The starting design was an 86-residue helical minibinder directed at an M67 family metallopeptidase from Pseudonocardia alni, or possibly one domain of it.

Target sequence: MIAHGGGHPNTVALPTRMLILMRRLASVRAPREACGVIFGDGHRRQFERLAELTNVASSDRTFSFDPEEQLQLWHEEARRGRIPLALWHSHPRSPPVPSATDELCMSMHPSLVHLILHDRQIRAYRWKGRRVISQDLVLLPGSIRVD

Starting binder sequence: NEDDYLDFLLELFRRNPDMFFDLLKQMLEAFGDDGEEFRKKLKKLMDEFEEARKRGDFKELEEELEEFLKKFLKFLGERRKKRRKR

The two are predicted to dock like this:
């Protein structure tokens, strides 16, 4: 049995096409937060598919996934051999810095990378050592498209 | 179909319990006060999972998980019906 090691890579590699799509979705959903998940290969932990989920939160300042959409999406992606690797959401009106609610979410899902988008900026975070830490992010040009 | 989802979730628990619990925690974030009883039960199940891992015996836990999941999936289906009537 291969145990999962001590942590994720220090640098998040994000395909440029996913950033472009996230910006488009964020624009469409404003002033509400756009949100979703990035799935990928569990062994190499590469981002392969970006998905949006319906935000069912009552406030423009938070997000919550539609739970039936989430269950269906996880079921479908597992059949394709992919696992969730990152959560993403937009801040339409505030910087890409975690709110208290975002930090609570991160503390409850420490295995995931968390991406926050504001305007043209995107930041990566994760929970480590009982606190949120920022992660370096690099854009990958020309990714293989996943249908 | 609740039976397909139940089978998926039980298999997910068997193959990758960390991912299973992450999914359930994320889904329950959507329910506010209505989901509080489920969130409390899930926390207890997570604690019981850690104890079962130490003992190497998951039989009682898996029975509890199946019962929990049946109730949760019924609750989810009922919430879906209410949203559609709006």
């Amino acid at each position: 049995m291969i145990a999962h090691g001590g942590g994720h890579p220090n640098t998040v590699a994000l395909p440029t096409r996913m950033l472009i799509l996230m910006r488009r979705l964020a624009s469409v959903r404003a002033p509400r937060e756009a949100c979703g998940v990035i799935f990928g290969d569990g062994h190499r932990r590469q981002f392969e598919r970006l998905a949006e989920l319906t935000n069912v939160a009552s406030s423009d300042r938070t997000f919550s996934f539609d739970p039936e959409e989430q269950l269906q999406l996880w079921h479908e992606e597992a059949r394709r051999g992919r696992i969730p690797l990152a959560l993403w959401h937009s801040h339409p009106r505030s910087p890409p810095v975690p709110s208290a609610t975002d930090e609570l979410c991160m503390s409850m899902h420490p295995s995931l990378v968390h991406l926050i988008l504001h305007d043209r900026q995107i930041r990566a975070y994760r929970w480590k050592g009982r606190r949120v830490i920022s992660q370096d992010l690099v854009l990958l040009p020309g990714s293989i498209r996943v249908d | 179909n609740e039976d397909d989802y139940l089978d998926f979730l039980l298999e997910l628990f068997r193959r990758n319990p960390d991912m299973f619990f992450d999914l359930l925690k994320q889904m329950l974030e959507a329910f506010g006060d209505d989901g509080e009883e489920f969130r409390k039960k899930l926390k207890k199940l997570m604690d019981e999972f850690e104890e079962a891992r130490k003992r190497g015996d998951f039989k009682e836990l898996e029975e509890e998980l199946e019962e929990f999941l049946k109730k949760f999936l019924k609750f989810l289906g009922e919430r879906r019906k209410k949203r559609r009537k709006r």

Every structure and outcome described here was computed, and none was measured. The binder's first helix lay along the target's Leu71, Gln72, Trp74, His75 and Ala78. Its second helix reached Pro67, Gln70, Leu71, Trp74, Pro84, Met108 and His109, and its fourth placed arginines against Asp66 and Glu68. Each new design was made from the best so far, the incumbent, and compared with it. Substituted residues belong to the binder, and their contact partners to the target.

## Design 1

Tyrosine 5 was changed to histidine and asparagine 16 to arginine. Tyr5 had rested against Leu71, Gln72 and His75, while Asn16, in a loop, had no stable partner. The design was predicted to bind better and became the incumbent. His5 kept those neighbours and added hydrogen bonds to Gln72 and His75, whereas Arg16 sat near the like-charged Arg45. The hydrogen bonds offered a plausible explanation, although neither substitution was tested alone.

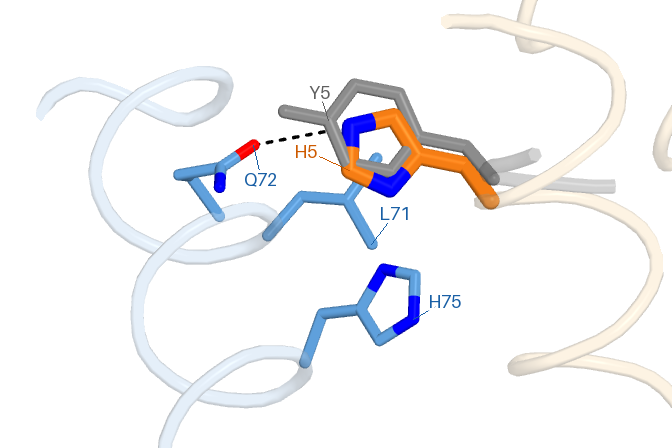
Tyrosine 5 to histidine beside Leu71, Gln72 and His75, with the old side chain gray, the new one orange and target residues blue. The close-ups each come from a single predicted structure, whose polar contacts are dashed; the text goes by what most predictions agree on, which may be fewer bonds.

## Design 2

Lysine 25, hydrogen-bonded to the backbone of Met108, became glutamine. The ranking was essentially unchanged, and the incumbent stayed. Gln25 only grazed Met108 and His109, suggesting that the bond had contributed little.

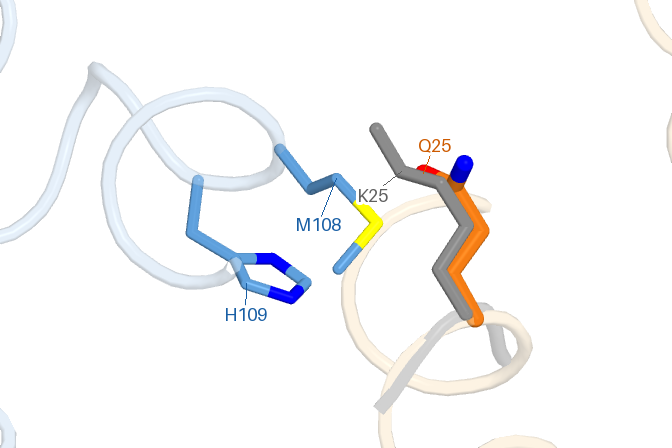
Lysine 25 to glutamine, with target Met108 and His109.

## Design 3

Phenylalanine 8 and arginine 80 both became serine. Phe8 had nestled among Leu71, Trp74, His75 and Ala78, and Arg80 had formed a salt bridge with Glu68. This design ranked far lower and was dropped. It could not be placed reliably on the target. Losing a large hydrophobic ring was a likely cause, but the two effects could not be separated.

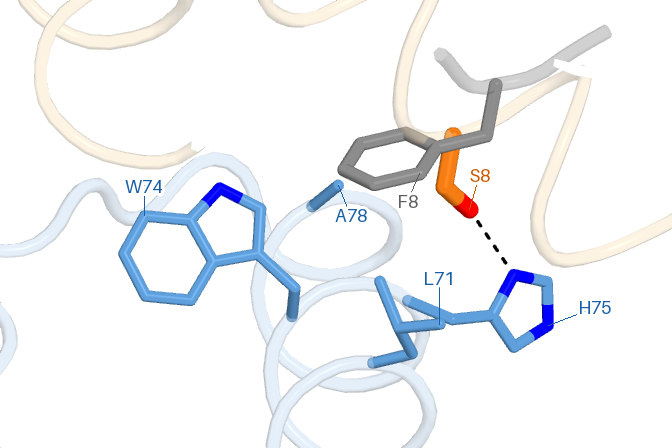
Phenylalanine 8 to serine, with target Leu71, Trp74, His75 and Ala78.

## Design 4

Phenylalanine 31, which touched Pro67, was changed to alanine, and arginine 80, paired with Glu68, to glutamine. Predicted binding was worse, so the incumbent remained. Ala31 no longer held Pro67, Gln80 met Glu68 without a salt bridge, and the binder's Gln26 lost packing against Phe65 and Gln70. Uncovering the proline's nonpolar ring may have been costly, though neither substitution was isolated.

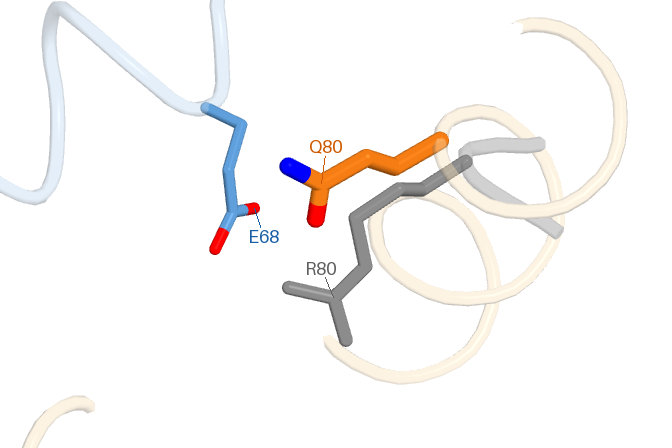
Arginine 80 to glutamine, with target Glu68.

## Design 5

Aspartate 22, which lay against His109 and hydrogen-bonded to Ser111, became glycine. The design ranked higher and replaced the incumbent. Gly22 made only faint contact with Met108 and His109, but the binder's Asp18 now bonded to Ser111 and its Leu12 reached Trp74. Some contacts disappeared, including that between binder Met19 and target Ile83. Removing a charged side chain from close quarters may have let the helices settle more favorably.

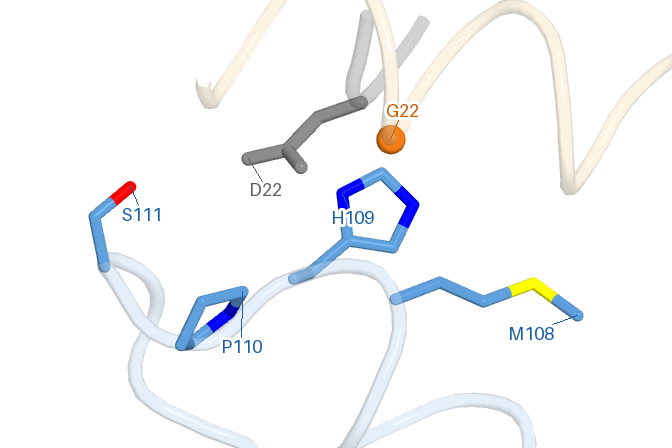
Aspartate 22 to glycine, with the target segment from Met108 to Ser111.

## Design 6

Phenylalanine 8, set among Leu71, Trp74, His75 and Ala78, was changed to leucine. The result was predicted to bind far worse and was discarded. Leu8 reached only Trp74 and His75, and the links from binder Leu12 to Trp74 and binder Asp18 to Ser111 vanished. Hydrophobicity alone was evidently insufficient: the site seemed to need the breadth of an aromatic ring, consistent with design 3.

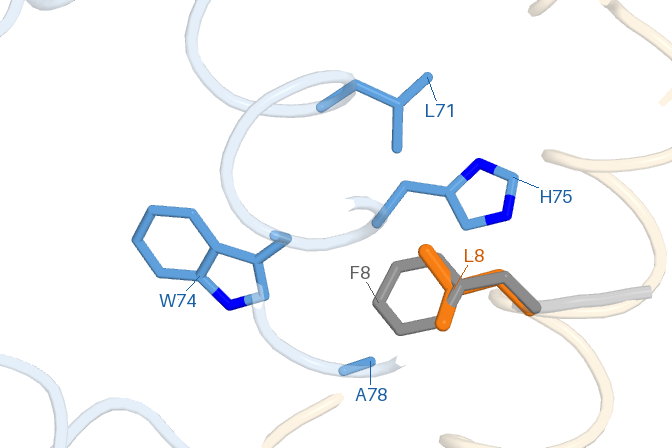
Phenylalanine 8 to leucine, with target Leu71, Trp74, His75 and Ala78.

## Design 7

Aspartate 18 became isoleucine and glutamine 26 became aspartate. Asp18 had bonded to Ser111, while Gln26 had touched Phe65 and bonded to Gln70 and His109. The design ranked about level with the incumbent, which was kept. Ile18 leaned on Pro110, and Asp26 preserved the hydrogen bonds while contacting Met108 and His109. The new contacts may have offset those lost, which included the salt bridge from binder Arg80 to Glu68.

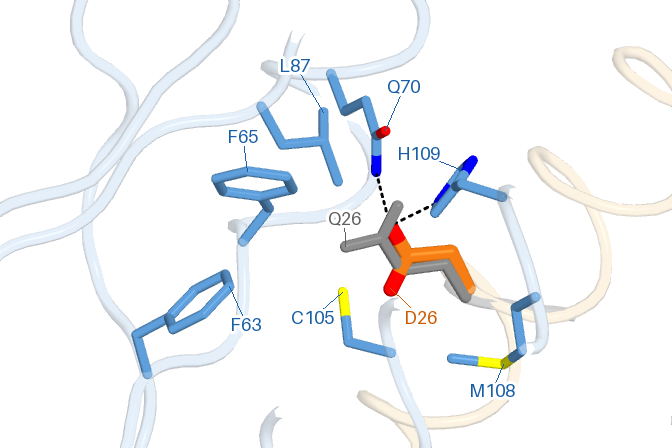
Glutamine 26 to aspartate, with target residues including Phe65, Gln70, Met108 and His109.

## Design 8

Methionine 19, against Pro84, became isoleucine, and phenylalanine 31, against Pro67, became leucine. Predicted binding hardly moved, and neither was adopted. Both new residues kept their proline partners and Ile19 added Ile83, although binder Leu12 left Trp74. Unlike position 8, position 31 appeared to accept an aliphatic side chain.

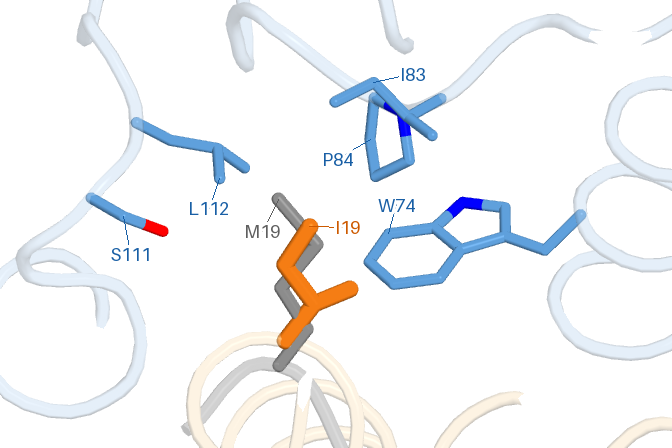
Methionine 19 to isoleucine, with target residues including Trp74, Ile83 and Pro84.

## Design 9

Aspartate 4, which brushed His75, was changed to glutamate, and glutamine 26, which met Phe65, Gln70 and His109, to aspartate. The incumbent held, as the two designs ranked alike. The longer Glu4 formed a salt bridge with the target's Arg79, and Asp26 touched Met108 and bonded to His109 but not Gln70. A bridge at the interface's edge may be worth little in competition with water.

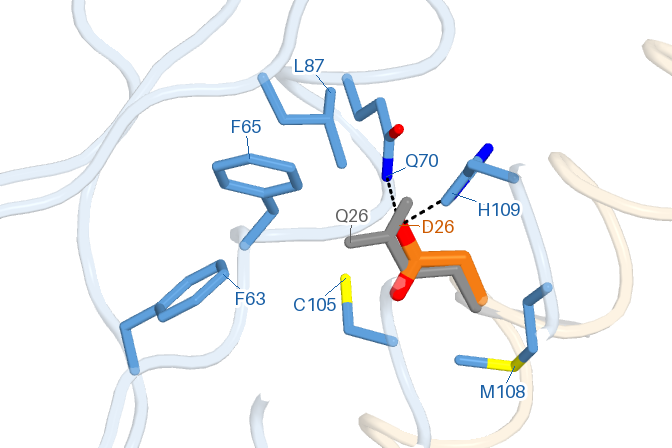
Glutamine 26 to aspartate, with target residues including Phe65, Gln70, Met108 and His109.

## Design 10

Lysine 25 to glutamine was repeated on the Gly22 incumbent, where the lysine simply rested on Met108. Predicted binding was similar, and lysine was retained. Gln25 made the same contact, which apparently did not require a charge.

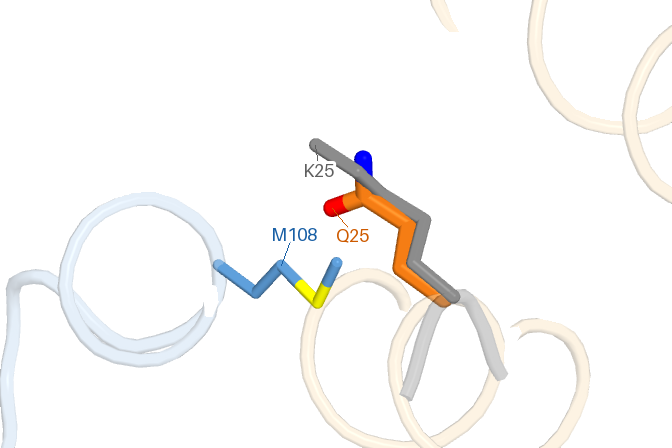
Lysine 25 to glutamine, with target Met108.

## Design 11

The binder's arginine 79, which had no consistent partner, became tyrosine. The ranking stayed much the same, as did the incumbent. Tyr79 also failed to engage the target, probably explaining the indifference, although binder Leu76 gained contact with Pro67.

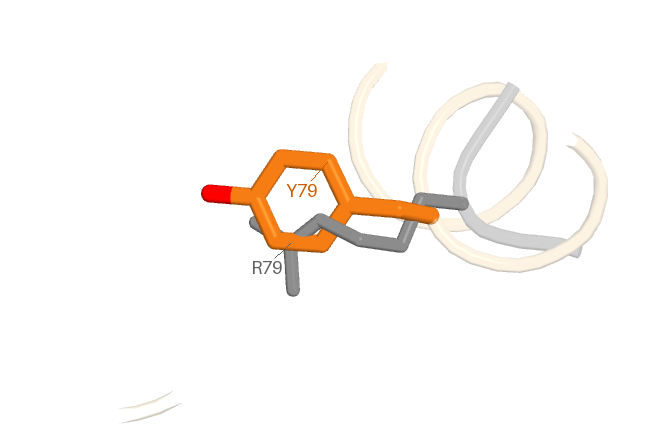
Binder arginine 79 to tyrosine, with no target residue near enough to draw.

## Design 12

Aspartate 4, at the fringe of His75, became glutamate, and arginine 80, bridged to Glu68, became valine. The design ranked neither higher nor lower and was set aside. Glu4 again paired with the target's Arg79, while Val80 touched Glu68 without a charge pair. Either one bridge compensated for the other or neither mattered much.

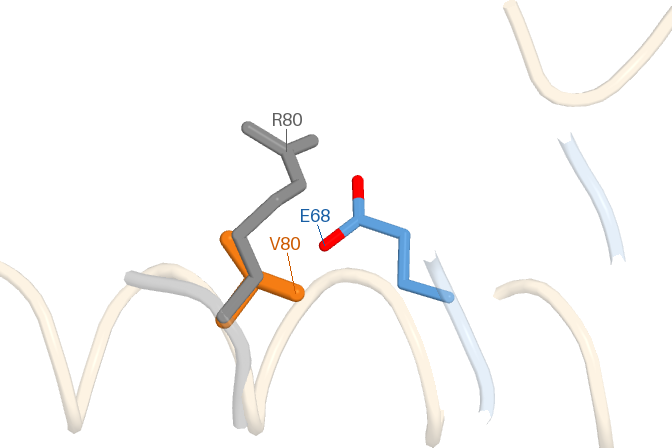
Arginine 80 to valine, with target Glu68.

## Design 13

Methionine 19 was changed to isoleucine and methionine 27 to phenylalanine. Met19 had contacted Pro84, and Met27 had lain across Pro67 and Leu71. The design was predicted to bind worse and was not kept. Ile19 shifted to Trp74, Phe27 added Gln70 to its neighbours, and binder Gln26 lost Phe65. Because design 8 had tolerated Ile19, the rigid, bulkier Phe27 was the likelier cause, perhaps by crowding the interface.

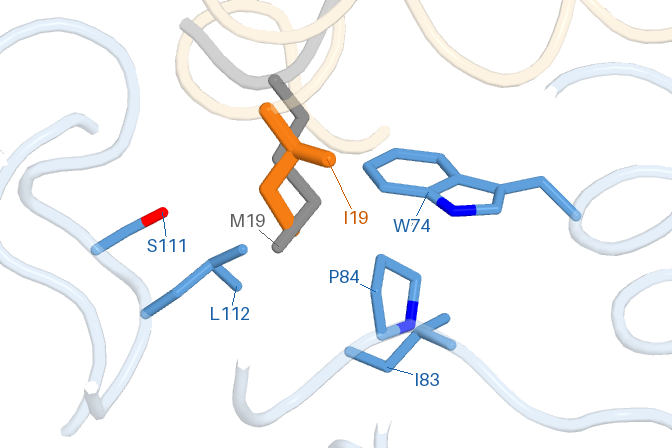
Methionine 19 to isoleucine, with target residues including Trp74, Ile83 and Pro84.

## Design 14

Lysine 25, against Met108, became glutamine, and arginine 80, paired with Glu68, became valine. The ranking was comparable, leaving the incumbent in place. Both residues stayed in touch with their partners. With no new salt bridge to compensate, the Glu68 bridge appeared dispensable, pointing to positions 8 and 31 as the main losses in designs 3 and 4, respectively.

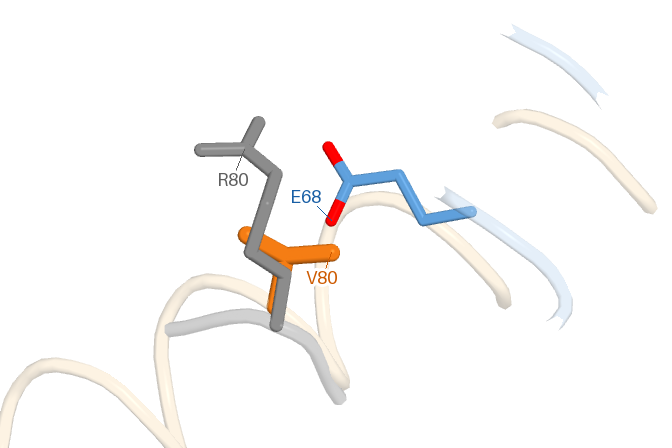
Arginine 80 to valine, with target Glu68.

## Design 15

Arginine 16, close to the positively charged Arg45, was changed to lysine. No real difference in binding was predicted, and arginine stayed. Lys16 lay against Ile83, and binder Arg83 gained a salt bridge to Glu68, while binder Asp18 lost Ser111. These shifts may have been small or have cancelled out.

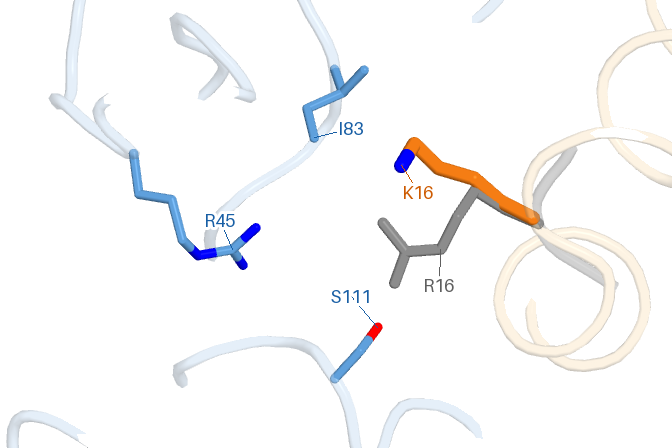
Arginine 16 to lysine, with target Arg45, Ile83 and Ser111.

## Design 16

Aspartate 4, which skimmed His75, became valine. This design ranked alongside the incumbent without displacing it. Val4 was equally peripheral, so it probably buried too little surface to help.

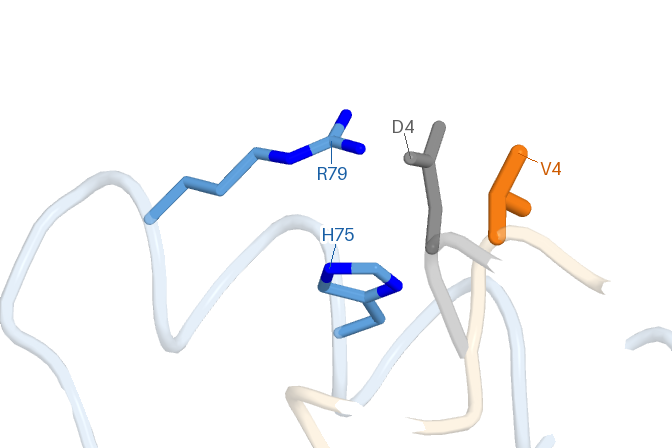
Aspartate 4 to valine, with target His75 and Arg79.

## Design 17

Lysine 44, on the third helix and without a lasting target contact, became glutamate. Predicted binding was effectively unchanged, and the substitution was not adopted. Glu44 likewise found no partner, so the charge reversal was presumably too remote to matter.

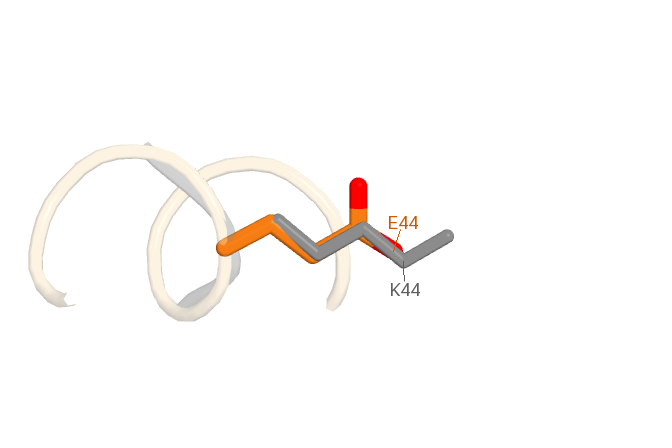
Lysine 44 to glutamate, with no target residue near enough to draw.

## The final design and the target's preferences

Design 5 was the best overall, carrying tyrosine 5 to histidine, asparagine 16 to arginine and aspartate 22 to glycine. It ranked far higher than the starting design, with a confidently predicted interface.

Final binder sequence: NEDDHLDFLLELFRRRPDMFFGLLKQMLEAFGDDGEEFRKKLKKLMDEFEEARKRGDFKELEEELEEFLKKFLKFLGERRKKRRKR

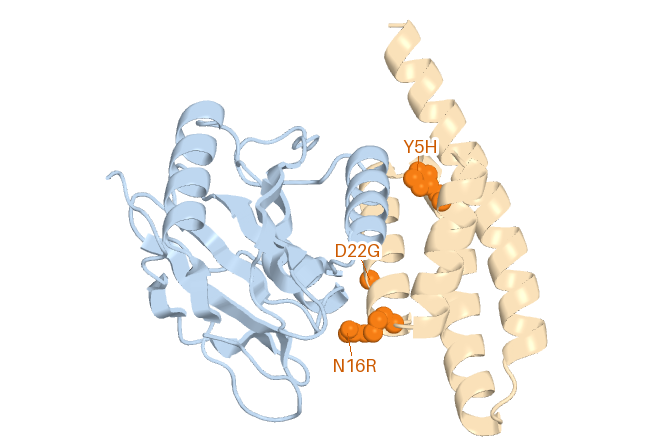
The final complex, with the target pale blue, the binder pale orange and side chains differing from the start as orange spheres.

The predictions favored a nonpolar core over the target's helix from Pro67 to Ala78. Binder position 8 had the clearest need, for phenylalanine spanning Leu71, Trp74, His75 and Ala78. Position 31 appeared to need a sizeable hydrophobic residue against Pro67, and position 27 seemed better served by flexible methionine than by phenylalanine. Leu9, Leu12 and Leu23 completed this core but were not varied.

Around it, the predictions favored glycine over aspartate at position 22, facing the target's His109 loop. The best design also had a hydrogen-bonding histidine at position 5, though its benefit was not separated from that of Arg16. Both polar residues tried at position 26 bonded to His109. Peripheral charges at positions 4, 25 and 80 made little predicted difference. The changes to avoid were shrinking Phe8, restoring Asp22 and, less certainly, stripping the side chain at position 31 or enlarging the one at 27.